# Designing a minibinder for a MogA/MoaB family protein

How does a small helical protein grip a surface built largely from alanine and valine? Such short side chains offer little to hold, and the charged residues beside them are already well served by water. That is the problem posed by this site on a MogA/MoaB family molybdenum cofactor biosynthesis protein from Actinomycetota.

The target sequence: MADLHSSSTHSAASQPDPAPQLEAKVLTVSDGVVHGAREDRSGVALVAAVTAAGFSVVDHQVTADGIENVAASLRSMCDEFSGLVISTGGTGFTHRDLTPEGTKLVIDREAPGLAEAMRLVNPLGRLSRGIAGTAGDAIVVNTPGSTKGCVECFEAIADVLPHAVRLLAGTPTDH

The starting binder, 64 residues long: QEDKEELEKEIDKLKEKLKKSSNKKNRELLIRFIKEAKKSPGEDDEDFEIIRKLLKRILARLAQ

Every structure here is a computed model, and every verdict on binding is a prediction drawn from it, not a measurement. Each mutant is built on and compared with the template, the best design up to that point. Swaps are always in the binder, and residues of the target are always marked as such.

1. What follows from F33I+S40I, when F33 in helix 2 rests on target V44 and A48 and loop residue S40 has no lasting contact? The modelled interface improves, and this mutant becomes the template. I33 lies against target V44 and V47, I40 reaches target R41, and binder I51 settles onto target V44 and A45, although salt bridges to target E39 and R41 disappear. Better nonpolar packing probably outweighs those losses, but neither swap can be credited alone.

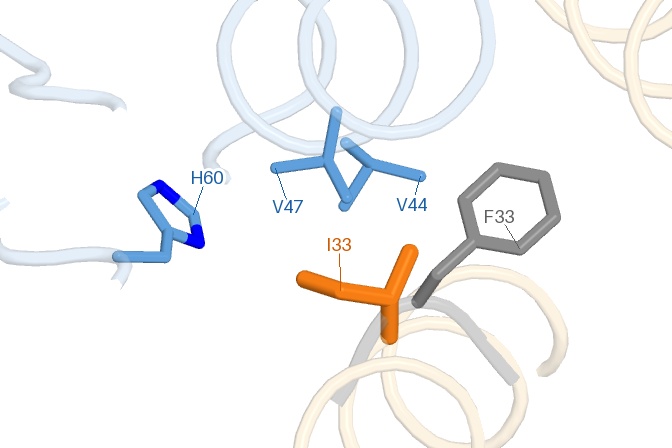
F33I near target V44, V47 and H60, with the old binder laid onto the new pose, the old side chain gray, the new one orange and target residues blue. Each close-up shows one of several predicted models, with close polar atoms joined by dashes; the description keeps to bonds found in a majority of the models.

2. Does K15E+R57K matter, given that K15 in helix 1 has no stable target partner, while R57 in helix 3 touches target A52 and pairs with target E155? Predicted affinity is essentially unchanged, so the template stays. E15 finds no partner either, and K57 keeps the alanine contact without the salt bridge, which suggests that this charge pair contributes little.

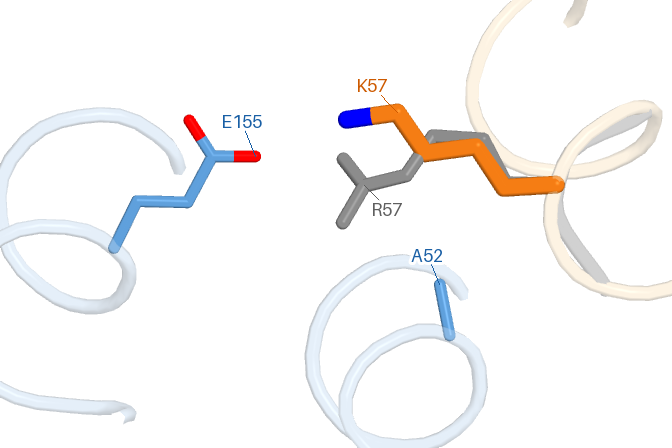
R57K beside target A52 and E155.

3. R32 hydrogen-bonds to the backbone of target H60, I33 covers target V44 and V47, and loop residue D45 pairs with target R41, so how does R32Q+I33N+D45E fare? It is predicted to bind far worse and is dropped. No reliable bound arrangement emerges. A polar amide facing two valines is a plausible cause, though the other swaps may share the blame.

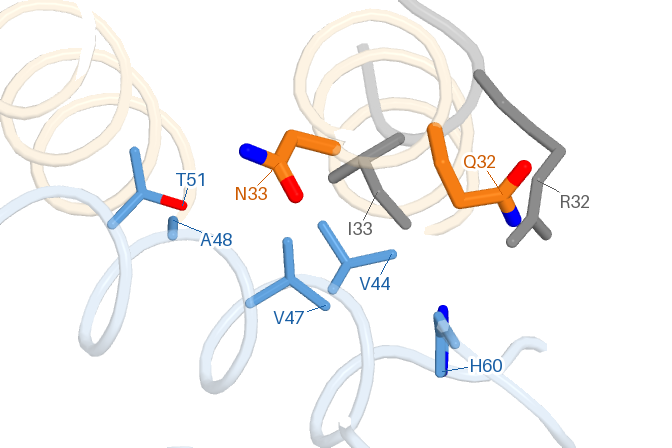
I33N and R32Q laid onto the earlier pose, near target V44, V47 and H60.

4. What about N26H+L30N in helix 2, where N26 touches target S56 and hydrogen-bonds to the backbone of target V57, and L30 leans on target T51? The modelled interface deteriorates sharply, leaving the template in place. The binder can no longer be positioned with confidence. Histidine may not reproduce the backbone bond, and asparagine offers less nonpolar surface than leucine.

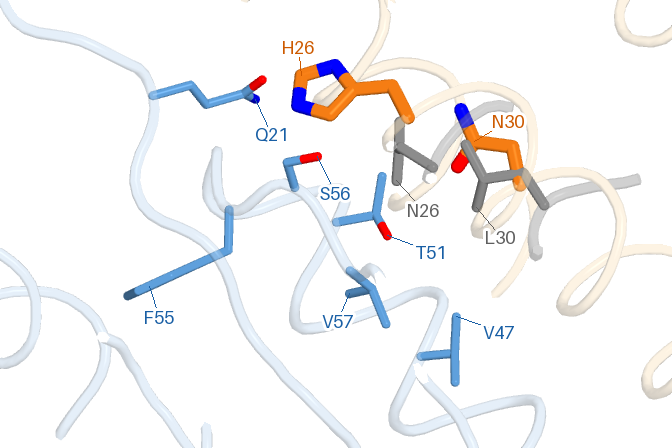
N26H and L30N laid onto the earlier pose, near target T51, S56 and V57.

5. In helix 3, I51 contacts target V44 and A45, and L54 sits among target A45, A48, A49 and V151: what does I51V+L54P do? The pair is computed to be highly unfavorable and is discarded. The model finds no dependable pose. Proline is the likelier culprit, since it lacks the backbone NH that a helix needs and also removes a well-surrounded leucine.

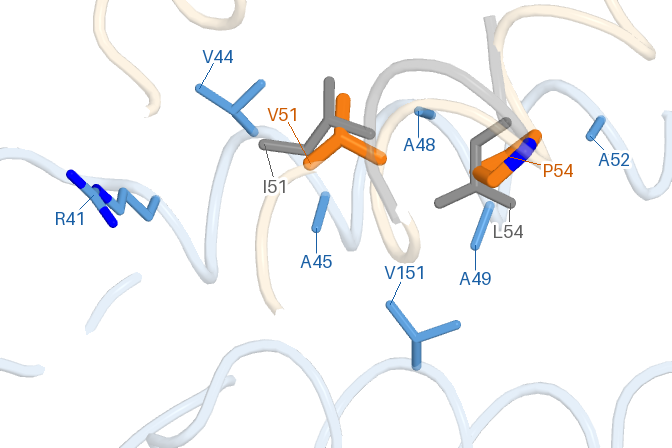
L54P and I51V with target V44, A45, A48, A49 and V151.

6. How does the binder respond to K25R+D47P, where K25 touches target V58, and D47 forms a salt bridge with target R41 and a hydrogen bond with target T147? Predicted affinity decreases steeply, and the template holds. R25 still reaches target V58, but P47 merely rests against target T147, and hydrogen bonds to target S56 and V57 vanish elsewhere. Losing the carboxylate, which serves both polar partners, probably explains much of the drop.

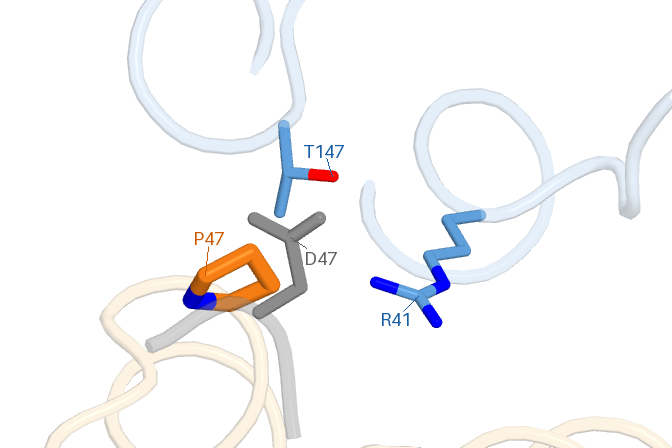
D47P beside target R41 and T147.

7. K25 lies on target V58, L30 lies on target T51, and E46 in helix 3 pairs with target K148, so what comes of K25L+L30H+E46A? This mutant is predicted to bind much worse and is set aside. Neither L25 nor A46 holds a contact, while H30 stays on target T51. A regained salt bridge from binder K39 to target E39 apparently cannot offset the lost contacts and a more polar position 30.

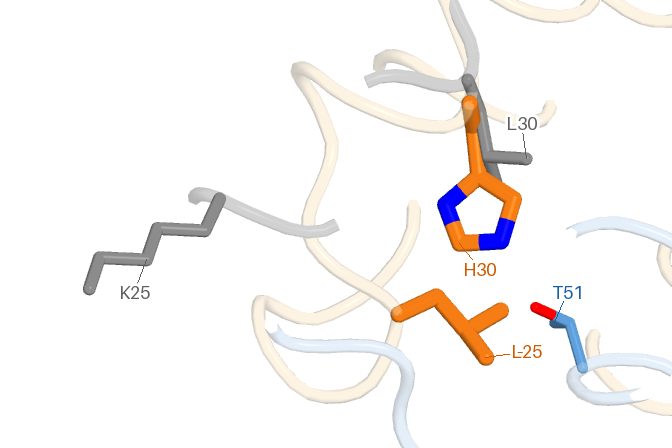
K25L and L30H with target T51, the old binder laid onto the new pose.

8. Near the end of helix 3, I58 touches target A48, T51 and A52, while R61 meets target G54 and hydrogen-bonds to the backbone of target A52: what is the effect of I58L+R61I? The modelled interface deteriorates greatly, so neither swap is kept. L58 retains the same partners, whereas I61 touches target A52 without the hydrogen bond, and several distant contacts lapse. Arginine may be needed here to fasten the helix end.

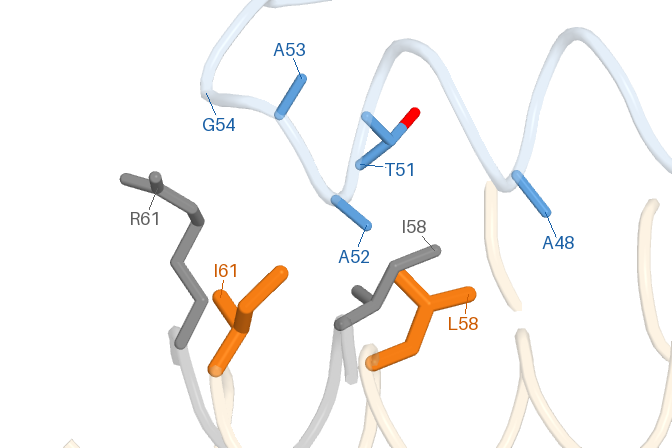
I58L and R61I with target A48, T51, A52 and G54.

9. And if those same residues, spanning target A48, T51, A52 and G54, become small and polar through I58T+R61S? The combination is computed to be strongly unfavorable, and the template is unchanged. T58 hydrogen-bonds to the backbone of target A48 and touches target T51, but S61 only grazes target A52. This mutant and the previous one both remove R61, which points to the arginine without isolating it.

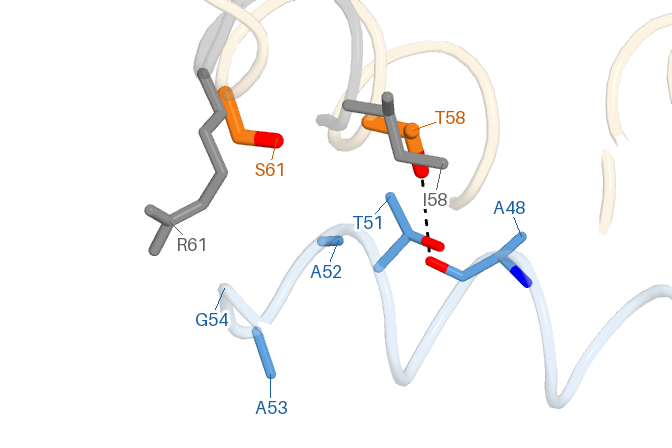
I58T and R61S with target A48, T51, A52 and G54.

10. What happens with K25G+I58F, which removes the side chain touching target V58 and enlarges the one on target A48, T51 and A52? Predicted affinity decreases by a wide margin, and the mutant is dropped. With no trustworthy pose, the cause is uncertain. The ring may be too bulky between closely packed helices, and glycine may loosen helix 2.

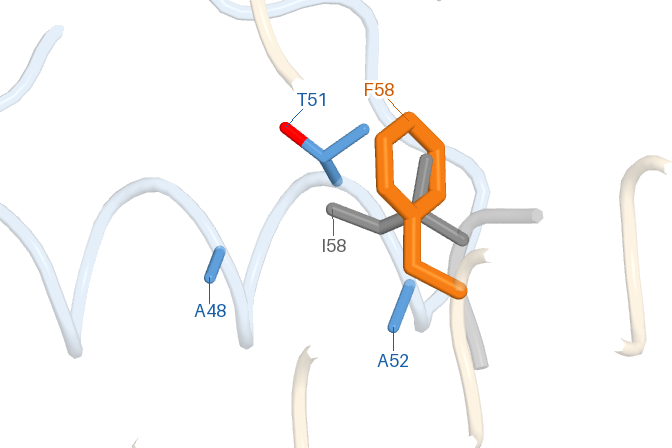
I58F against target A48, T51 and A52.

11. Where does L30E+D47W lead, replacing the leucine on target T51 and the aspartate bonded to target R41 and T147? The mutant is predicted to bind worse and is not kept. E30 still meets target T51, while W47 spreads over target R41, V44 and T147 and hydrogen-bonds to that arginine's backbone. This added packing may partly repay the missing salt bridge, although the accompanying swap clouds the comparison.

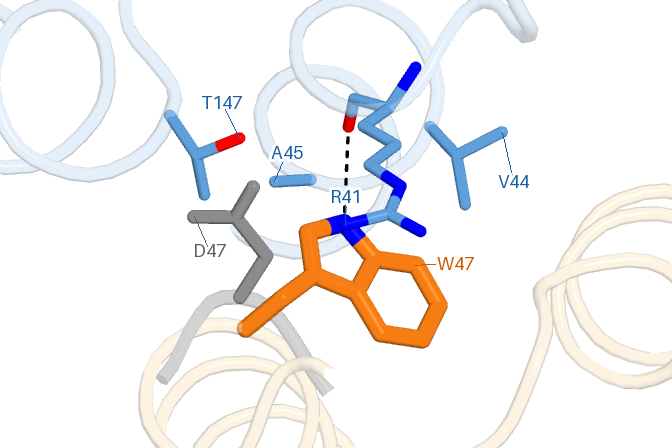
D47W among target R41, V44, A45 and T147.

12. I50 rests on target T147 and K148, and I51 on target V44 and A45, so what does trimming a carbon from each with I50V+I51V do? The modelled interface deteriorates, and both isoleucines stay. V50 touches target T147 and V151, while V51 loses target V44 and scarcely reaches target A45. Because those target side chains are short, the binder probably has to supply the reach.

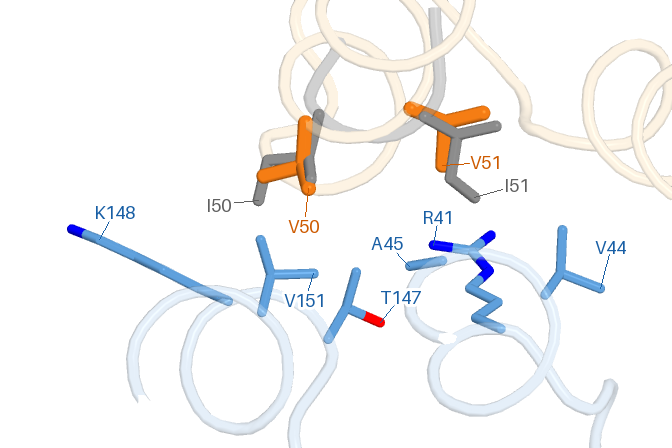
I50V and I51V with target V44, A45, T147, K148 and V151.

13. How does K25R+N26A+L54V turn out, when K25 and N26 line target S56, V57 and V58, and L54 nestles among target A45, A48, A49 and V151? It is computed to be very unfavorable, so the template remains. No convincing complex forms in the model. Alanine cannot make asparagine's side-chain hydrogen bond, and valine is shorter and less suited to a helix than leucine, so either could contribute.

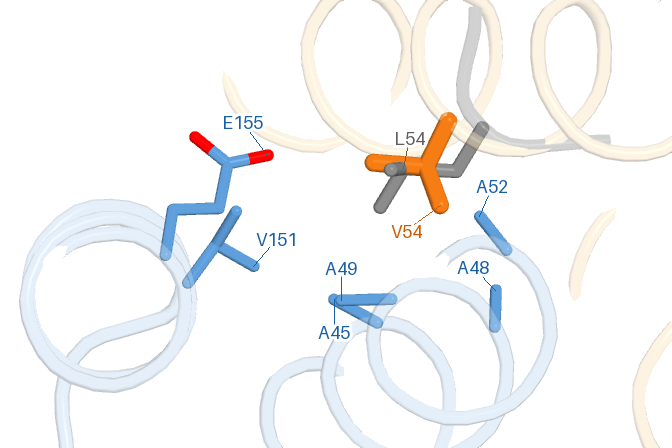
L54V among target A45, A48, A49 and V151.

14. Loop residue N23 hydrogen-bonds to target S56, E36 touches target V44 near the like-charged target E39, and D47 engages target R41 and T147: what does N23D+E36K+D47G bring? A large decrease in predicted affinity rules it out. The pose is too uncertain for contacts to be read. Any relief of repulsion at binder position 36 is perhaps overwhelmed by losing the D47 side chain.

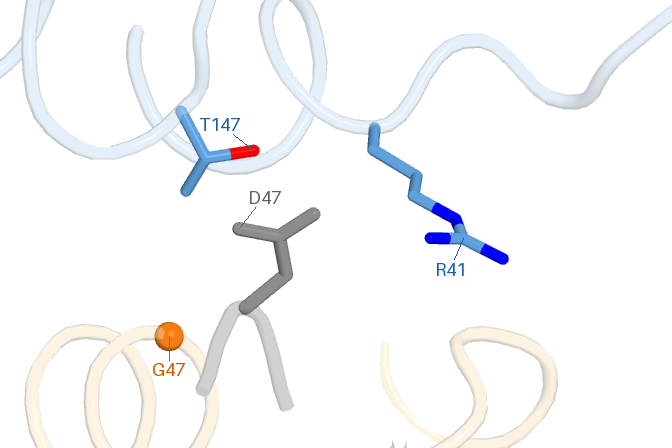
D47G beside target R41 and T147.

15. What of L29V+R57K+I58T, where L29 in helix 2 runs along target V57 through H60, R57 pairs with target E155, and I58 covers target A48, T51 and A52? Predicted affinity increases, and all three swaps enter the template. V29 trades target H60 for target V47, K57 only brushes target A52 and E155, and T58 touches target T51 and hydrogen-bonds to the backbone of target A48. The new valine contact and hydrogen bond may both help. That I58T is accepted with R61 present further implicates R61S in mutant 9.

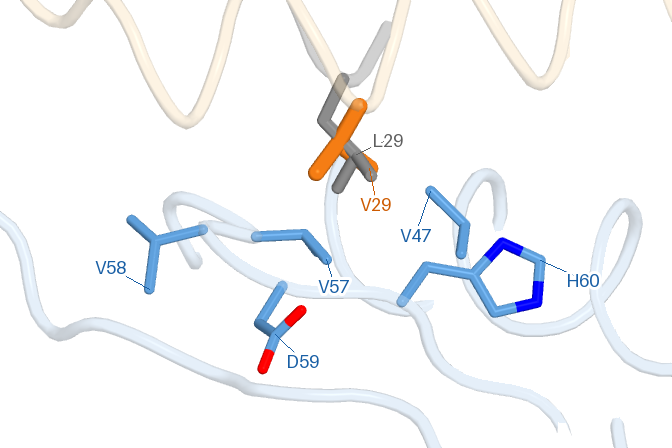
L29V with target V47, V57, V58, D59 and H60.

16. In the loop before helix 3, I40 leans on target R41 and P41 hardly meets it, so what does I40L+P41K change? The mutant is predicted to bind better and takes over as the template. L40 reaches both target R41 and V44, and the backbone of K41 hydrogen-bonds to target E39. The pose shifts: binder R32 bonds to the backbone of target V57 and V58, while binder N26 lets go and V29 leaves target V47. Removing proline frees a backbone NH, which may matter more than lysine's charge.

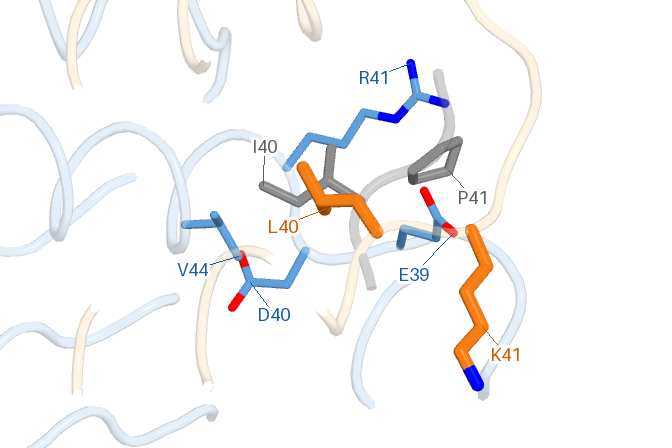
I40L and P41K with target E39, R41 and V44, the old binder laid onto the new pose.

17. With E36 now touching target V47 and hydrogen-bonding to target H60, and L40 on target R41 and V44, how does E36K+L40I compare? It is computed to be unfavorable, and the template stands. K36 pairs with target D40 and touches target V44, while I40 keeps only target R41. The pose moves, and binder R32 loses its bonds to the target backbone. The new salt bridge seems worth less than the arrangement it displaces.

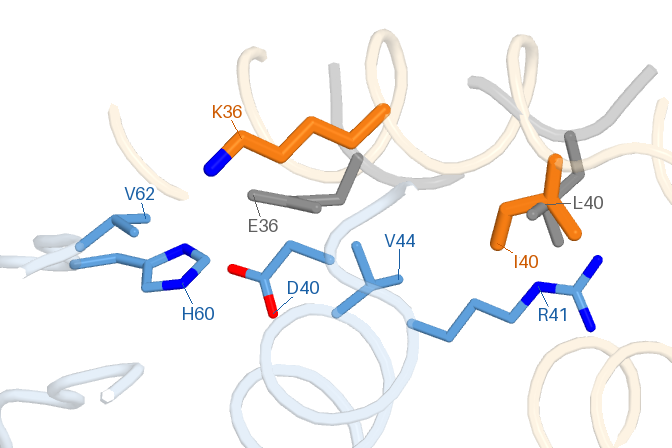
E36K and L40I with target D40, R41, V44 and H60, the old binder laid onto the new pose.

18. Neither N26 in helix 2 nor K56 in helix 3 holds a lasting target contact in this template, so what does N26L+K56R do? The modelled interface deteriorates severely, and the swaps are rejected. L26 just skims target T51 and R56 finds no partner, yet the pose shifts. Binder R32 loses its bonds to the target backbone, and binder E36 approaches the like-charged target E39. That rearrangement may explain the loss, but the contacts do not show what triggers it.

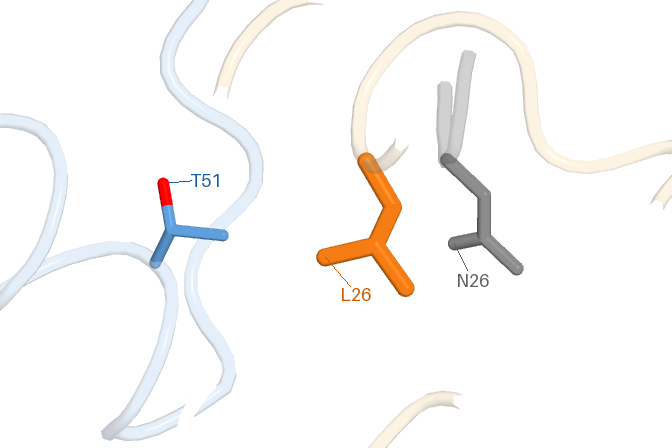
N26L near target T51, the old binder laid onto the new pose.

The best design overall is mutant 16, which carries L29V+F33I+S40L+P41K+R57K+I58T relative to the start. It is predicted to bind far better than the starting binder, and its interface is modelled with confidence.

Its sequence: QEDKEELEKEIDKLKEKLKKSSNKKNREVLIRIIKEAKKLKGEDDEDFEIIRKLLKKTLARLAQ

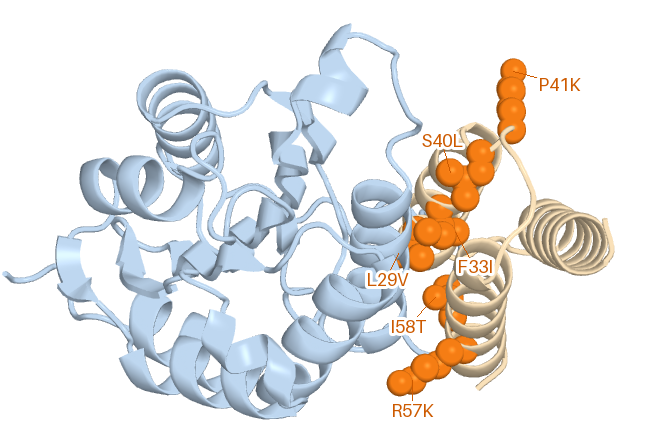
The whole final complex, with the target pale blue, the binder pale orange and side chains that differ from the start as orange spheres.

What, then, does this target want? Since swaps always come in groups, the lessons for single positions are inferences. The predictions favor a core of medium-sized aliphatic side chains: binder I33, L40, I51 and L54 over the target's valines and alanines, with I50 on target T147 and K148. Fit seems to count for more than bulk, since the best design has valine at binder position 29 and threonine at 58.

Around that core, the predictions favor binder carboxylates D45 and D47 at target R41, and E36 at target H60. They also favor hydrogen bonds to the target backbone, from binder R32 to target V57 and V58 and from binder T58 and R61 to target A52. A loop without proline at binder position 41 can offer its own backbone to target E39 and R41, while the salt bridge to target E155 appears dispensable.

The predictions argue against proline in helix 3, polar replacements at binder positions 30 and 33, shorter side chains at 50, 51 and 54, an aromatic ring at 58, and replacing binder K25, N26, D47 or R61.